Varying a minibinder against a DUF4259 protein

The binder covers a strongly acidic surface of its target, a DUF4259 domain-containing protein from Actinomycetes. Aspartates and glutamates line the helices there, and a neighbouring loop presents a tyrosine among further acids.

Target sequence: MSASGVGPFENDSAMDLLDELRGLDEGEVIDALREALSSATEVEPGDYLDRDLGEPAVAASAVALAKIKGRDSVLEAVELLDAVPEIPSSFFSLVVSALSRVLQEDSEAYGLWVDEGRGDEWKAEVERLLDEAREVTQGA

Starting minibinder, 69 residues: NFPYTRRQIRIRLRKLFRARFRVKLQPIRRAARASGSPEKIAAARRAFEDGRGEVDAEVLRVVDEVMAQ

Predicted complex (target, then binder):
């Protein structure tokens, strides 16, 4: 089972990231979030972006956004309420880059939802996160 | 006491094994894409997906060995 819905935490790759984060010290958490995002952005435009890179990038984005926007109930639901350090606004330019990359058509995660006839739903969820991340970068 | 759960070890090993596999397969996938052949592109995608499944199975075998220690 790879995904149960289009939400950022509704797939196995996202759940694996969340489990990893729960085992880390605060300093390691922001580094792990950065690594998940960078791994997606570093896939060259001519290369296929595997879902095991794209899905964690979306999940990392959602965690970072929940923290900076003060959405404690989101963090509590994924058992990270007191685990995520303050995240500087400058971090969110990386979030914008990663989500933009995930939305390209050579993204496996996107392609799988399109194949199931739910590509627009998934795209809307990722674009919502992208819009929020852009707002954070504009208020810097 | 062993400090890592089975799930934690599986996650770490899967990430490492998949990364190595991805590096190995990227030149093949690039060549298929550059050919412009839909048949070669589809075949390379299937080979990658099949190989990723084999990597996941090997990860589980290694996890079992580590946990038996």
């Amino acid at each position: 089972m790879s995904a149960s819905g289009v939400g950022p935490f509704e797939n196995d790759s996202a759940m694996d990231l969340l489990d990893e984060l729960r085992g880390l010290d605060e300093g390691e958490v922001i580094d792990a979030l950065r690594e998940a995002l960078s791994s997606a952005t570093e896939v060259e435009p001519g290369d296929y972006l595997d879902r095991d890179l794209g899905e964690p990038a979306v999940a990392a984005s959602a965690v970072a956004l929940a923290k900076i926007k003060g959405r404690d109930s989101v963090l509590e639901a994924v058992e990270l309420l007191d685990a995520v350090p303050e995240i500087p606004s400058s971090f969110f330019s990386l979030v914008v880059s990663a989500l933009s990359r995930v939305l390209q058509e050579d993204s496996e995660a996107y392609g799988l939802w399109v194949d199931e006839g739910r590509g627009d739903e998934w795209k809307a969820e990722v674009e919502r996160l992208l819009d929020e991340a852009r707002e954070v970068t504009q208020g810097a | 006491n062993f400090p890592y759960t089975r799930r934690q070890i599986r996650i770490r090993l899967r990430k490492l094994f998949r990364a190595r596999f991805r590096v190995k397969l990227q030149p093949i996938r690039r060549a298929a894409r550059a050919s412009g052949s839909p048949e070669k592109i589809a075949a390379a995608r299937r080979a990658f997906e099949d190989g990723r499944g084999e990597v996941d199975a090997e990860v589980l075998r290694v996890v079992d060995e580590v946990m038996a220690q």

All structures and binding effects described here are computed, and none is a laboratory measurement.

The binder's first helix supplies most of the starting interface. Its R7, R10, I11, R14 and K15 face the target's D16, D19 and E20, while its R18, R22, Q26, R29, R30 and R33 follow the target from G46 to L53. From the second helix, F48 and R52 reach target D50 and E108. Each mutant is built on the incumbent, the best design so far, and compared with it. Mutations always refer to the binder.

The predicted effect of F48→D on binding is neutral. The phenylalanine rests against target D50, whereas the aspartate sits near the like-charged target E108. Binder R52 gains a salt bridge to target D50, which may offset the cost. The starting design stays.

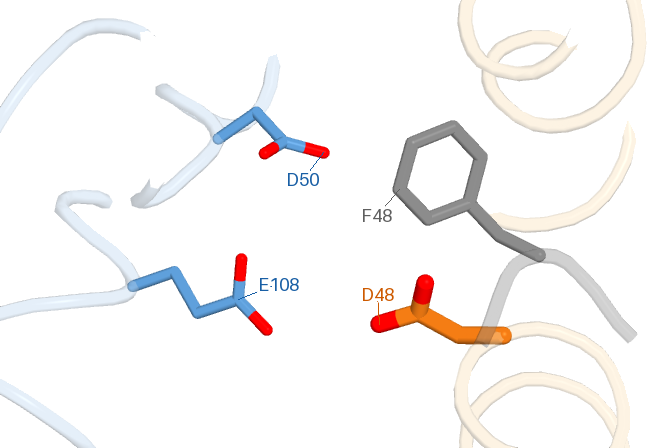
F48→D beside target D50 and E108, with the old side chain gray, the new one orange and target residues blue. Only one of the repeated predictions is pictured each time, with dashes for its possible hydrogen bonds; the discussion ignores those that don't recur across predictions.

The R22→W/R29→L change is expected to hurt binding. In the incumbent, both arginines form salt bridges with target D50, and binder R22 also pairs with target D52. Hydrophobic replacements cannot keep these pairings, which may be why the mutant cannot be placed reliably on the target.

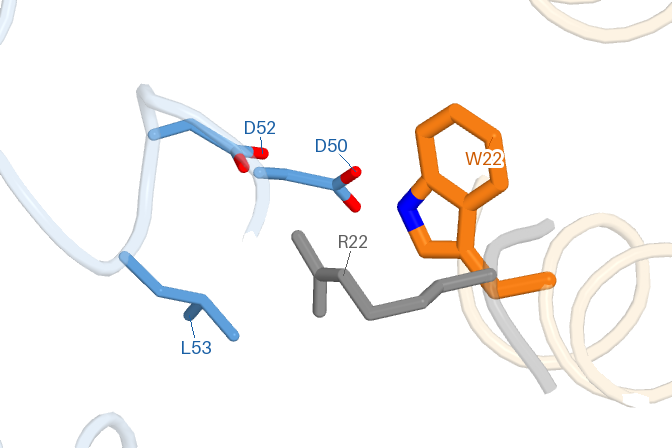
R22→W laid onto the incumbent's pose, with target D50, D52 and L53.

Our model suggests that Q26→F/R45→Y hinders recognition of the target. Binder Q26 lies against target D47, while R45, on the second helix, only grazes target Y48, L112 and D115. With the aromatic rings in place, no dependable complex emerges, and neither mutation can be blamed alone.

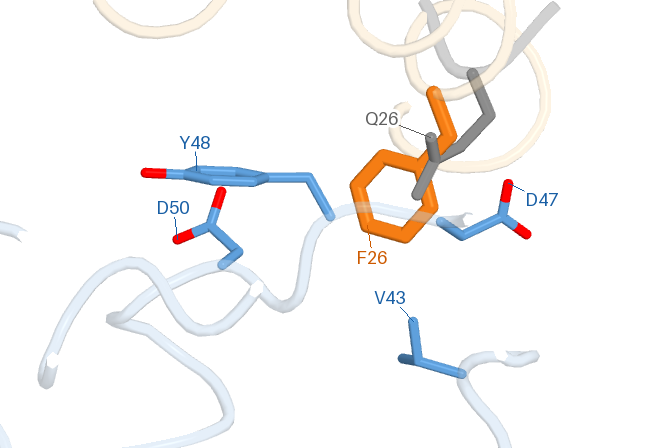
Q26→F with target V43, D47, Y48 and D50.

I11→V has essentially no effect on predicted binding and is not kept. Valine is a carbon shorter but still leans on target D16 and D19, so a smaller branched side chain seems sufficient. Binder K15 also picks up a salt bridge to target E35, without evident benefit.

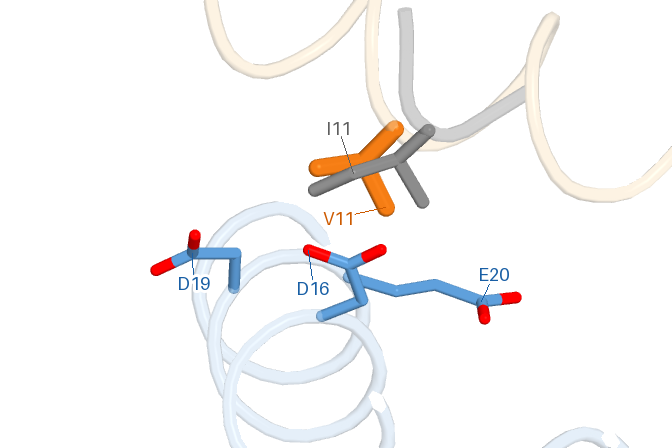
I11→V with target D16, D19 and E20.

The computed effect of I11→E on binding, judged against the incumbent, is a reduction. The mutation puts a carboxylate where isoleucine touches target D16 and D19. Repulsion is a plausible cause, although the mutant's placement is too uncertain to show it.

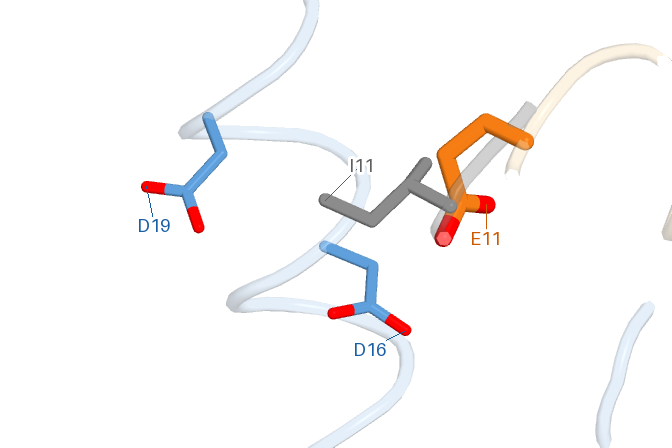
I11→E with target D16 and D19.

The K15→R change is neutral for modelled binding. Arginine keeps the salt bridge that lysine makes with target E20, suggesting that either positive group serves. Binder R30 loses its packing against target D47 at no clear cost, and the incumbent keeps its lysine.

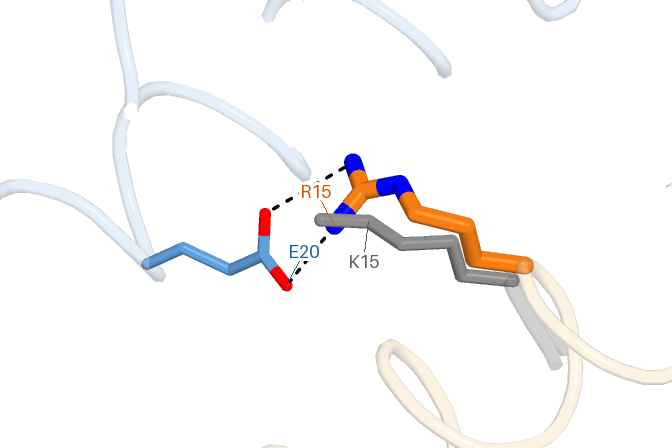
K15→R with target E20.

Our model suggests that K15→N/Q26→Y impairs recognition. It removes the charge facing target E20 and sets a bulky ring where glutamine meets target D47. No trustworthy binding arrangement results, and this pair alone cannot tell us how the damage is shared.

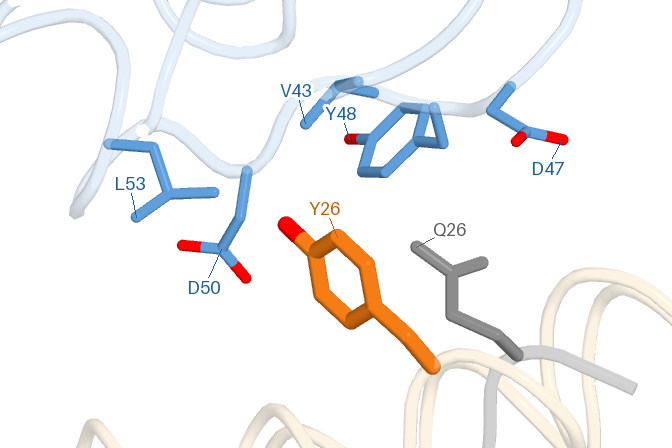
Q26→Y with target V43, D47, Y48, D50 and L53.

R22→Y is predicted to weaken binding. The arginine bridges target D50 and D52 and lies against target L53, while the tyrosine mutant has no well-defined position on the target. As with the earlier tryptophan, a ring seems a poor substitute for a positive charge between acids.

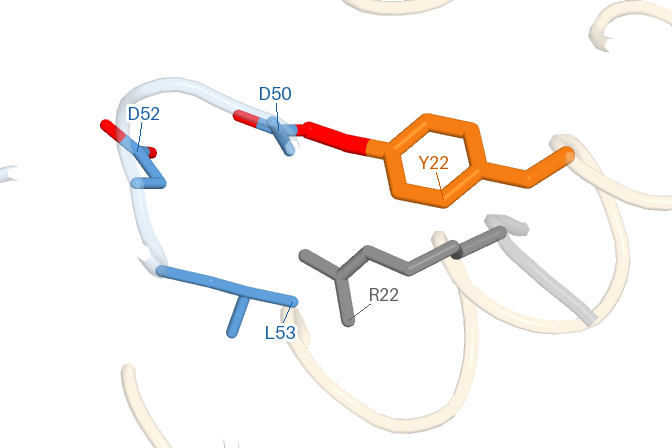
R22→Y with target D50, D52 and L53.

The effect of K15→N alone is a reduction in predicted binding. Asparagine is short and uncharged, so it cannot reproduce the salt bridge to target E20, and the modelled complex again becomes uncertain. This mutation is thus harmful even without the tyrosine at binder position 26.

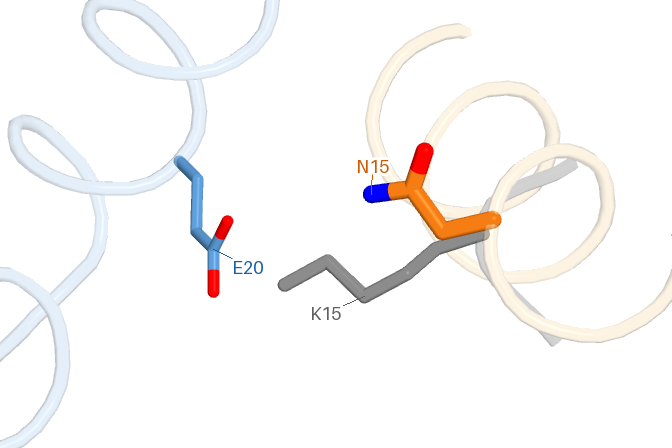
K15→N laid onto the incumbent's pose, with target E20.

The R45→Q change greatly helps predicted binding, and this mutant becomes the incumbent. Where arginine only brushes the surface, glutamine settles against target Y48, while binder R29 gives up its own contact with that ring. A smaller end group may simply fit better beside the tyrosine.

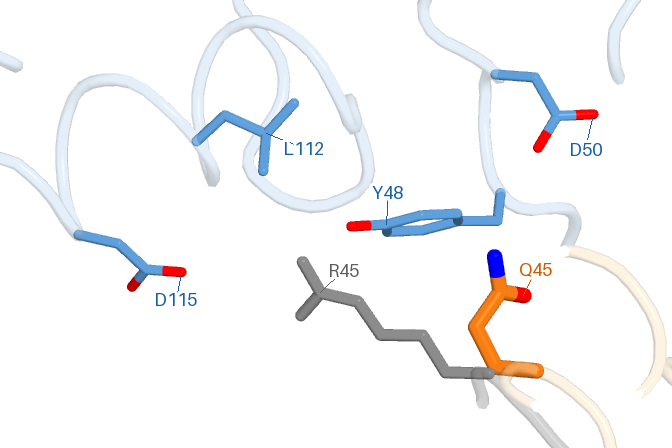
R45→Q with target Y48, D50, L112 and D115.

Our model suggests that K15→Q/R29→L severely hinders recognition. At binder position 15, the salt bridge to target E20 becomes a hydrogen bond. At position 29, the bridge to target D50 gives way to packing against target Y48. The new contacts apparently fail to repay the lost charge pairs, though each mutation's share is unknown.

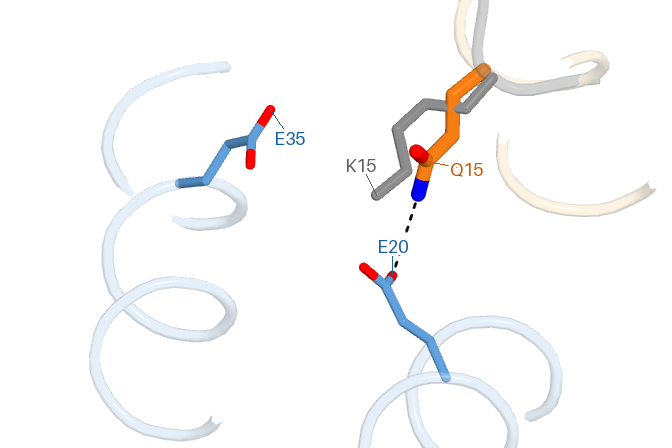
K15→Q with target E20 and E35.

R7→N/R29→Y improves computed binding, and both mutations are carried forward. Asparagine holds target D19 by a hydrogen bond in place of a salt bridge. Tyrosine gives up the bridge to target D50 but nestles against target D47, Y48 and D106, hydrogen bonding to the last. Binder R33 also gains a salt bridge to target D106, and binder F48 reaches target Y48. A ring with a polar tip plausibly suits these loops, but its contribution is not isolated.

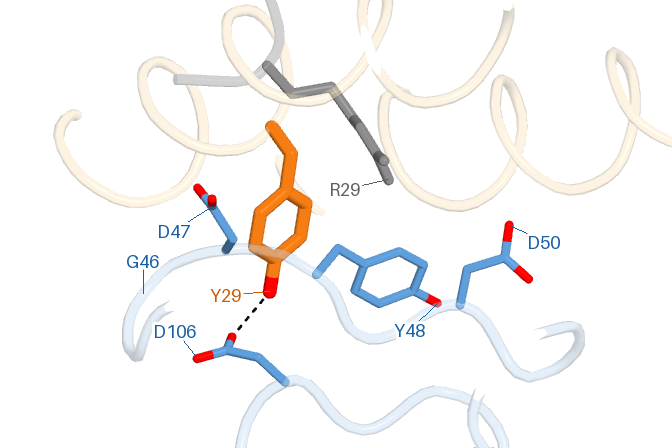
R29→Y with target G46, D47, Y48, D50 and D106.

The predicted effect of Q45→K, judged against the new incumbent, is an improvement, so lysine is adopted. Both side chains lie against target Y48, and target D52 switches its salt bridge from binder R22 to binder R52. Lysine may combine a slender fit with attraction to the acidic surface, which implies that the original arginine's drawback is shape more than charge.

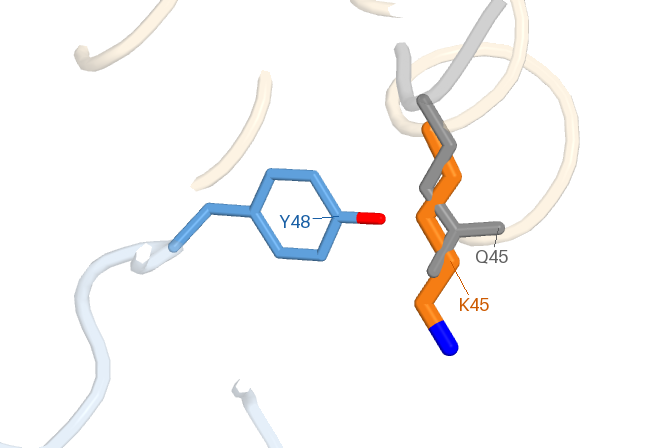
Q45→K with target Y48.

The I11→K/F48→Y change badly hurts modelled binding. The lysine adds salt bridges to target D16 and D19, but binder R10 and N7 lose their bonds to those same acids, and binder R14 loses target D52. The new tyrosine keeps phenylalanine's contact with target Y48 but not with target D50. An added charge may merely displace its neighbours, although either mutation could be responsible.

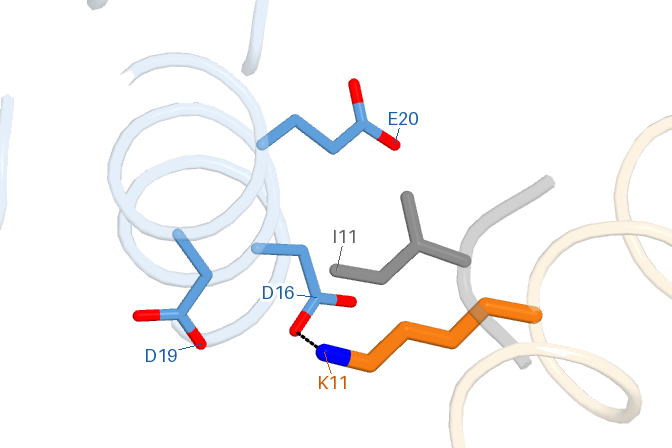
I11→K with target D16, D19 and E20.

Our model suggests that R18→L/R33→K enhances recognition, and the pair joins the incumbent. Leucine stays against target D52 without arginine's salt bridge, while lysine preserves the bridge to target D106. These contacts do not explain the gain.

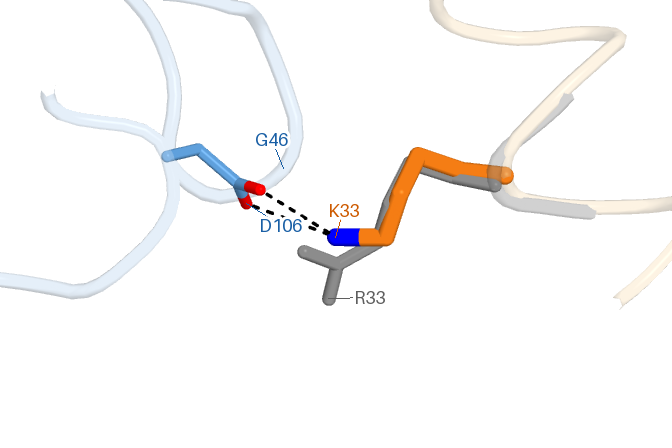
R33→K with target G46 and D106.

Q8→E/G53→A has no appreciable effect on predicted binding and is set aside. Binder Q8 only skims target D19, E20, R22 and G23, and glutamate makes no lasting contact. Binder position 53 has no stable partner as either glycine or alanine, so both sites appear peripheral.

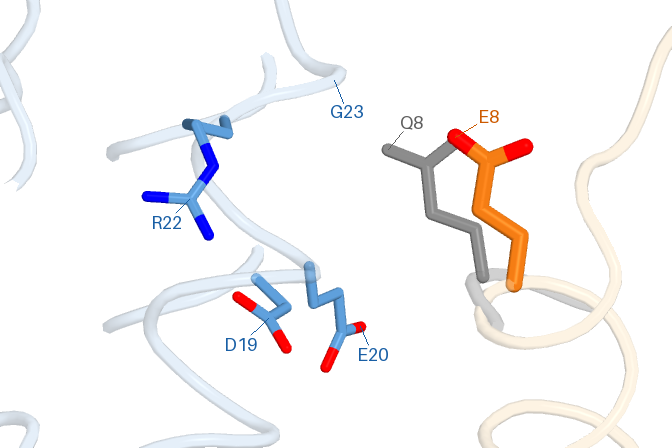
Q8→E with target D19, E20, R22 and G23.

The computed effect of Q26→E on binding is neutral, and glutamine stays. Glutamate has nearly the same shape, keeping the packing against target D47 and Y48 and the hydrogen bond to that tyrosine's backbone. The preserved fit may explain why its charge is tolerated near target D47 and D50.

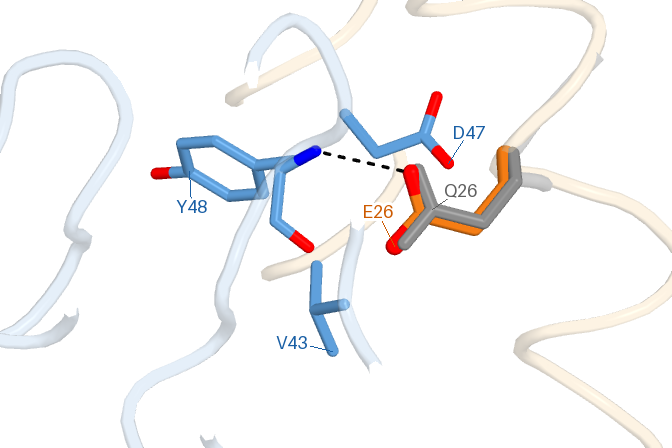
Q26→E with target V43, D47 and Y48.

The N7→D/R52→K change is expected to be neutral for binding and is not retained. Aspartate trades a hydrogen bond with target D19 for a like-charge encounter. Lysine keeps the bridges to target D52 and E108, adds one to target D50, and avoids arginine's closeness to target R51. A loss and a gain may be cancelling.

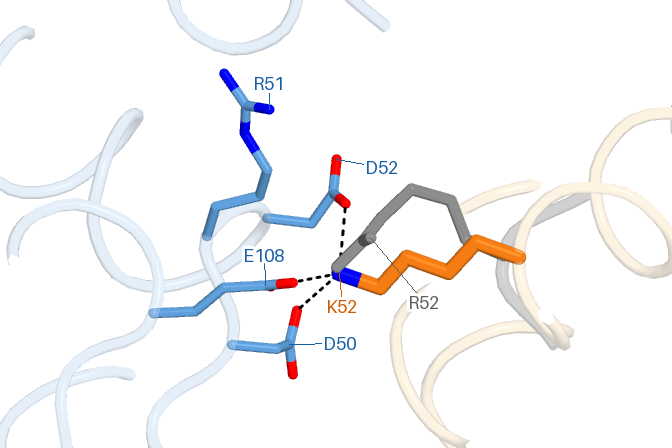
R52→K with target D50, R51, D52 and E108.

Our model suggests that R46→Q/V66→T leaves recognition about the same, so the incumbent stands. Neither second-helix position holds a persistent contact with the target before or after. A salt bridge appears between binder E49 and target R51, with no clear benefit.

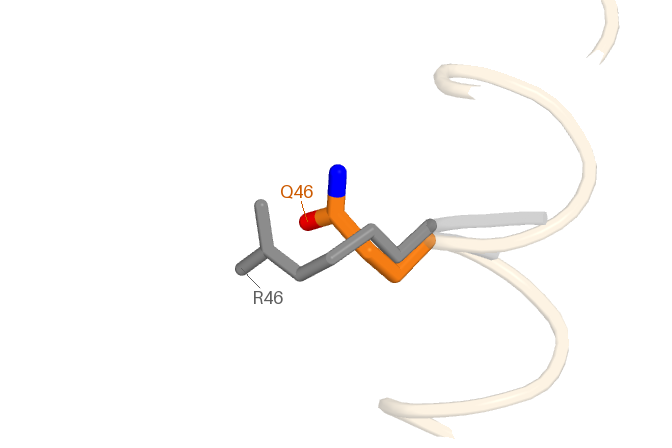
R46→Q, with no target residue close enough to be drawn.

The best design overall carries R7→N/R18→L/R29→Y/R33→K/R45→K and is predicted to bind far better than the start, with a confidently modelled interface.

Final sequence: NFPYTRNQIRIRLRKLFLARFRVKLQPIYRAAKASGSPEKIAAAKRAFEDGRGEVDAEVLRVVDEVMAQ

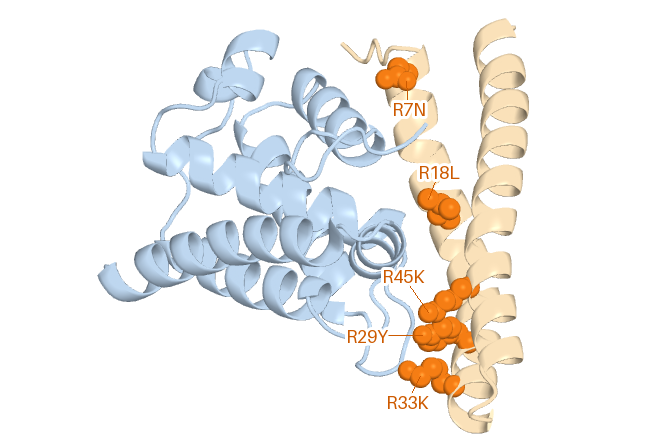
The final complex, with the target pale blue, the binder pale orange and side chains that differ from the start as orange spheres.

For this target, the predictions favor positive side chains placed opposite particular acids. Binder R10, R14, K15, R22, R30 and K33 pair with target D16, D52, E20, D50, D47 and D106 respectively, and binder R52 spans target D52 and E108. The evidence is most direct for lysine or arginine at binder position 15 and arginine at 22.

They also favor close packing around target Y48. On the binder, that means lysine or, less good, glutamine at 45, and a glutamine-shaped side chain at 26, accompanied in the best design by Y29 and F48. A branched hydrophobic residue suits position 11, and positions 7 and 18 can do without charge, as asparagine and leucine.

The predictions argue against an aromatic ring at binder position 22, an uncharged amide at 15 and an acid at 11. Rings at 26 or 45, leucine at 29, lysine at 11 and tyrosine at 48 are suspect too, though each appears only in paired mutations. Even on so acidic a surface, where a positive charge sits seems to matter more than how many the binder carries.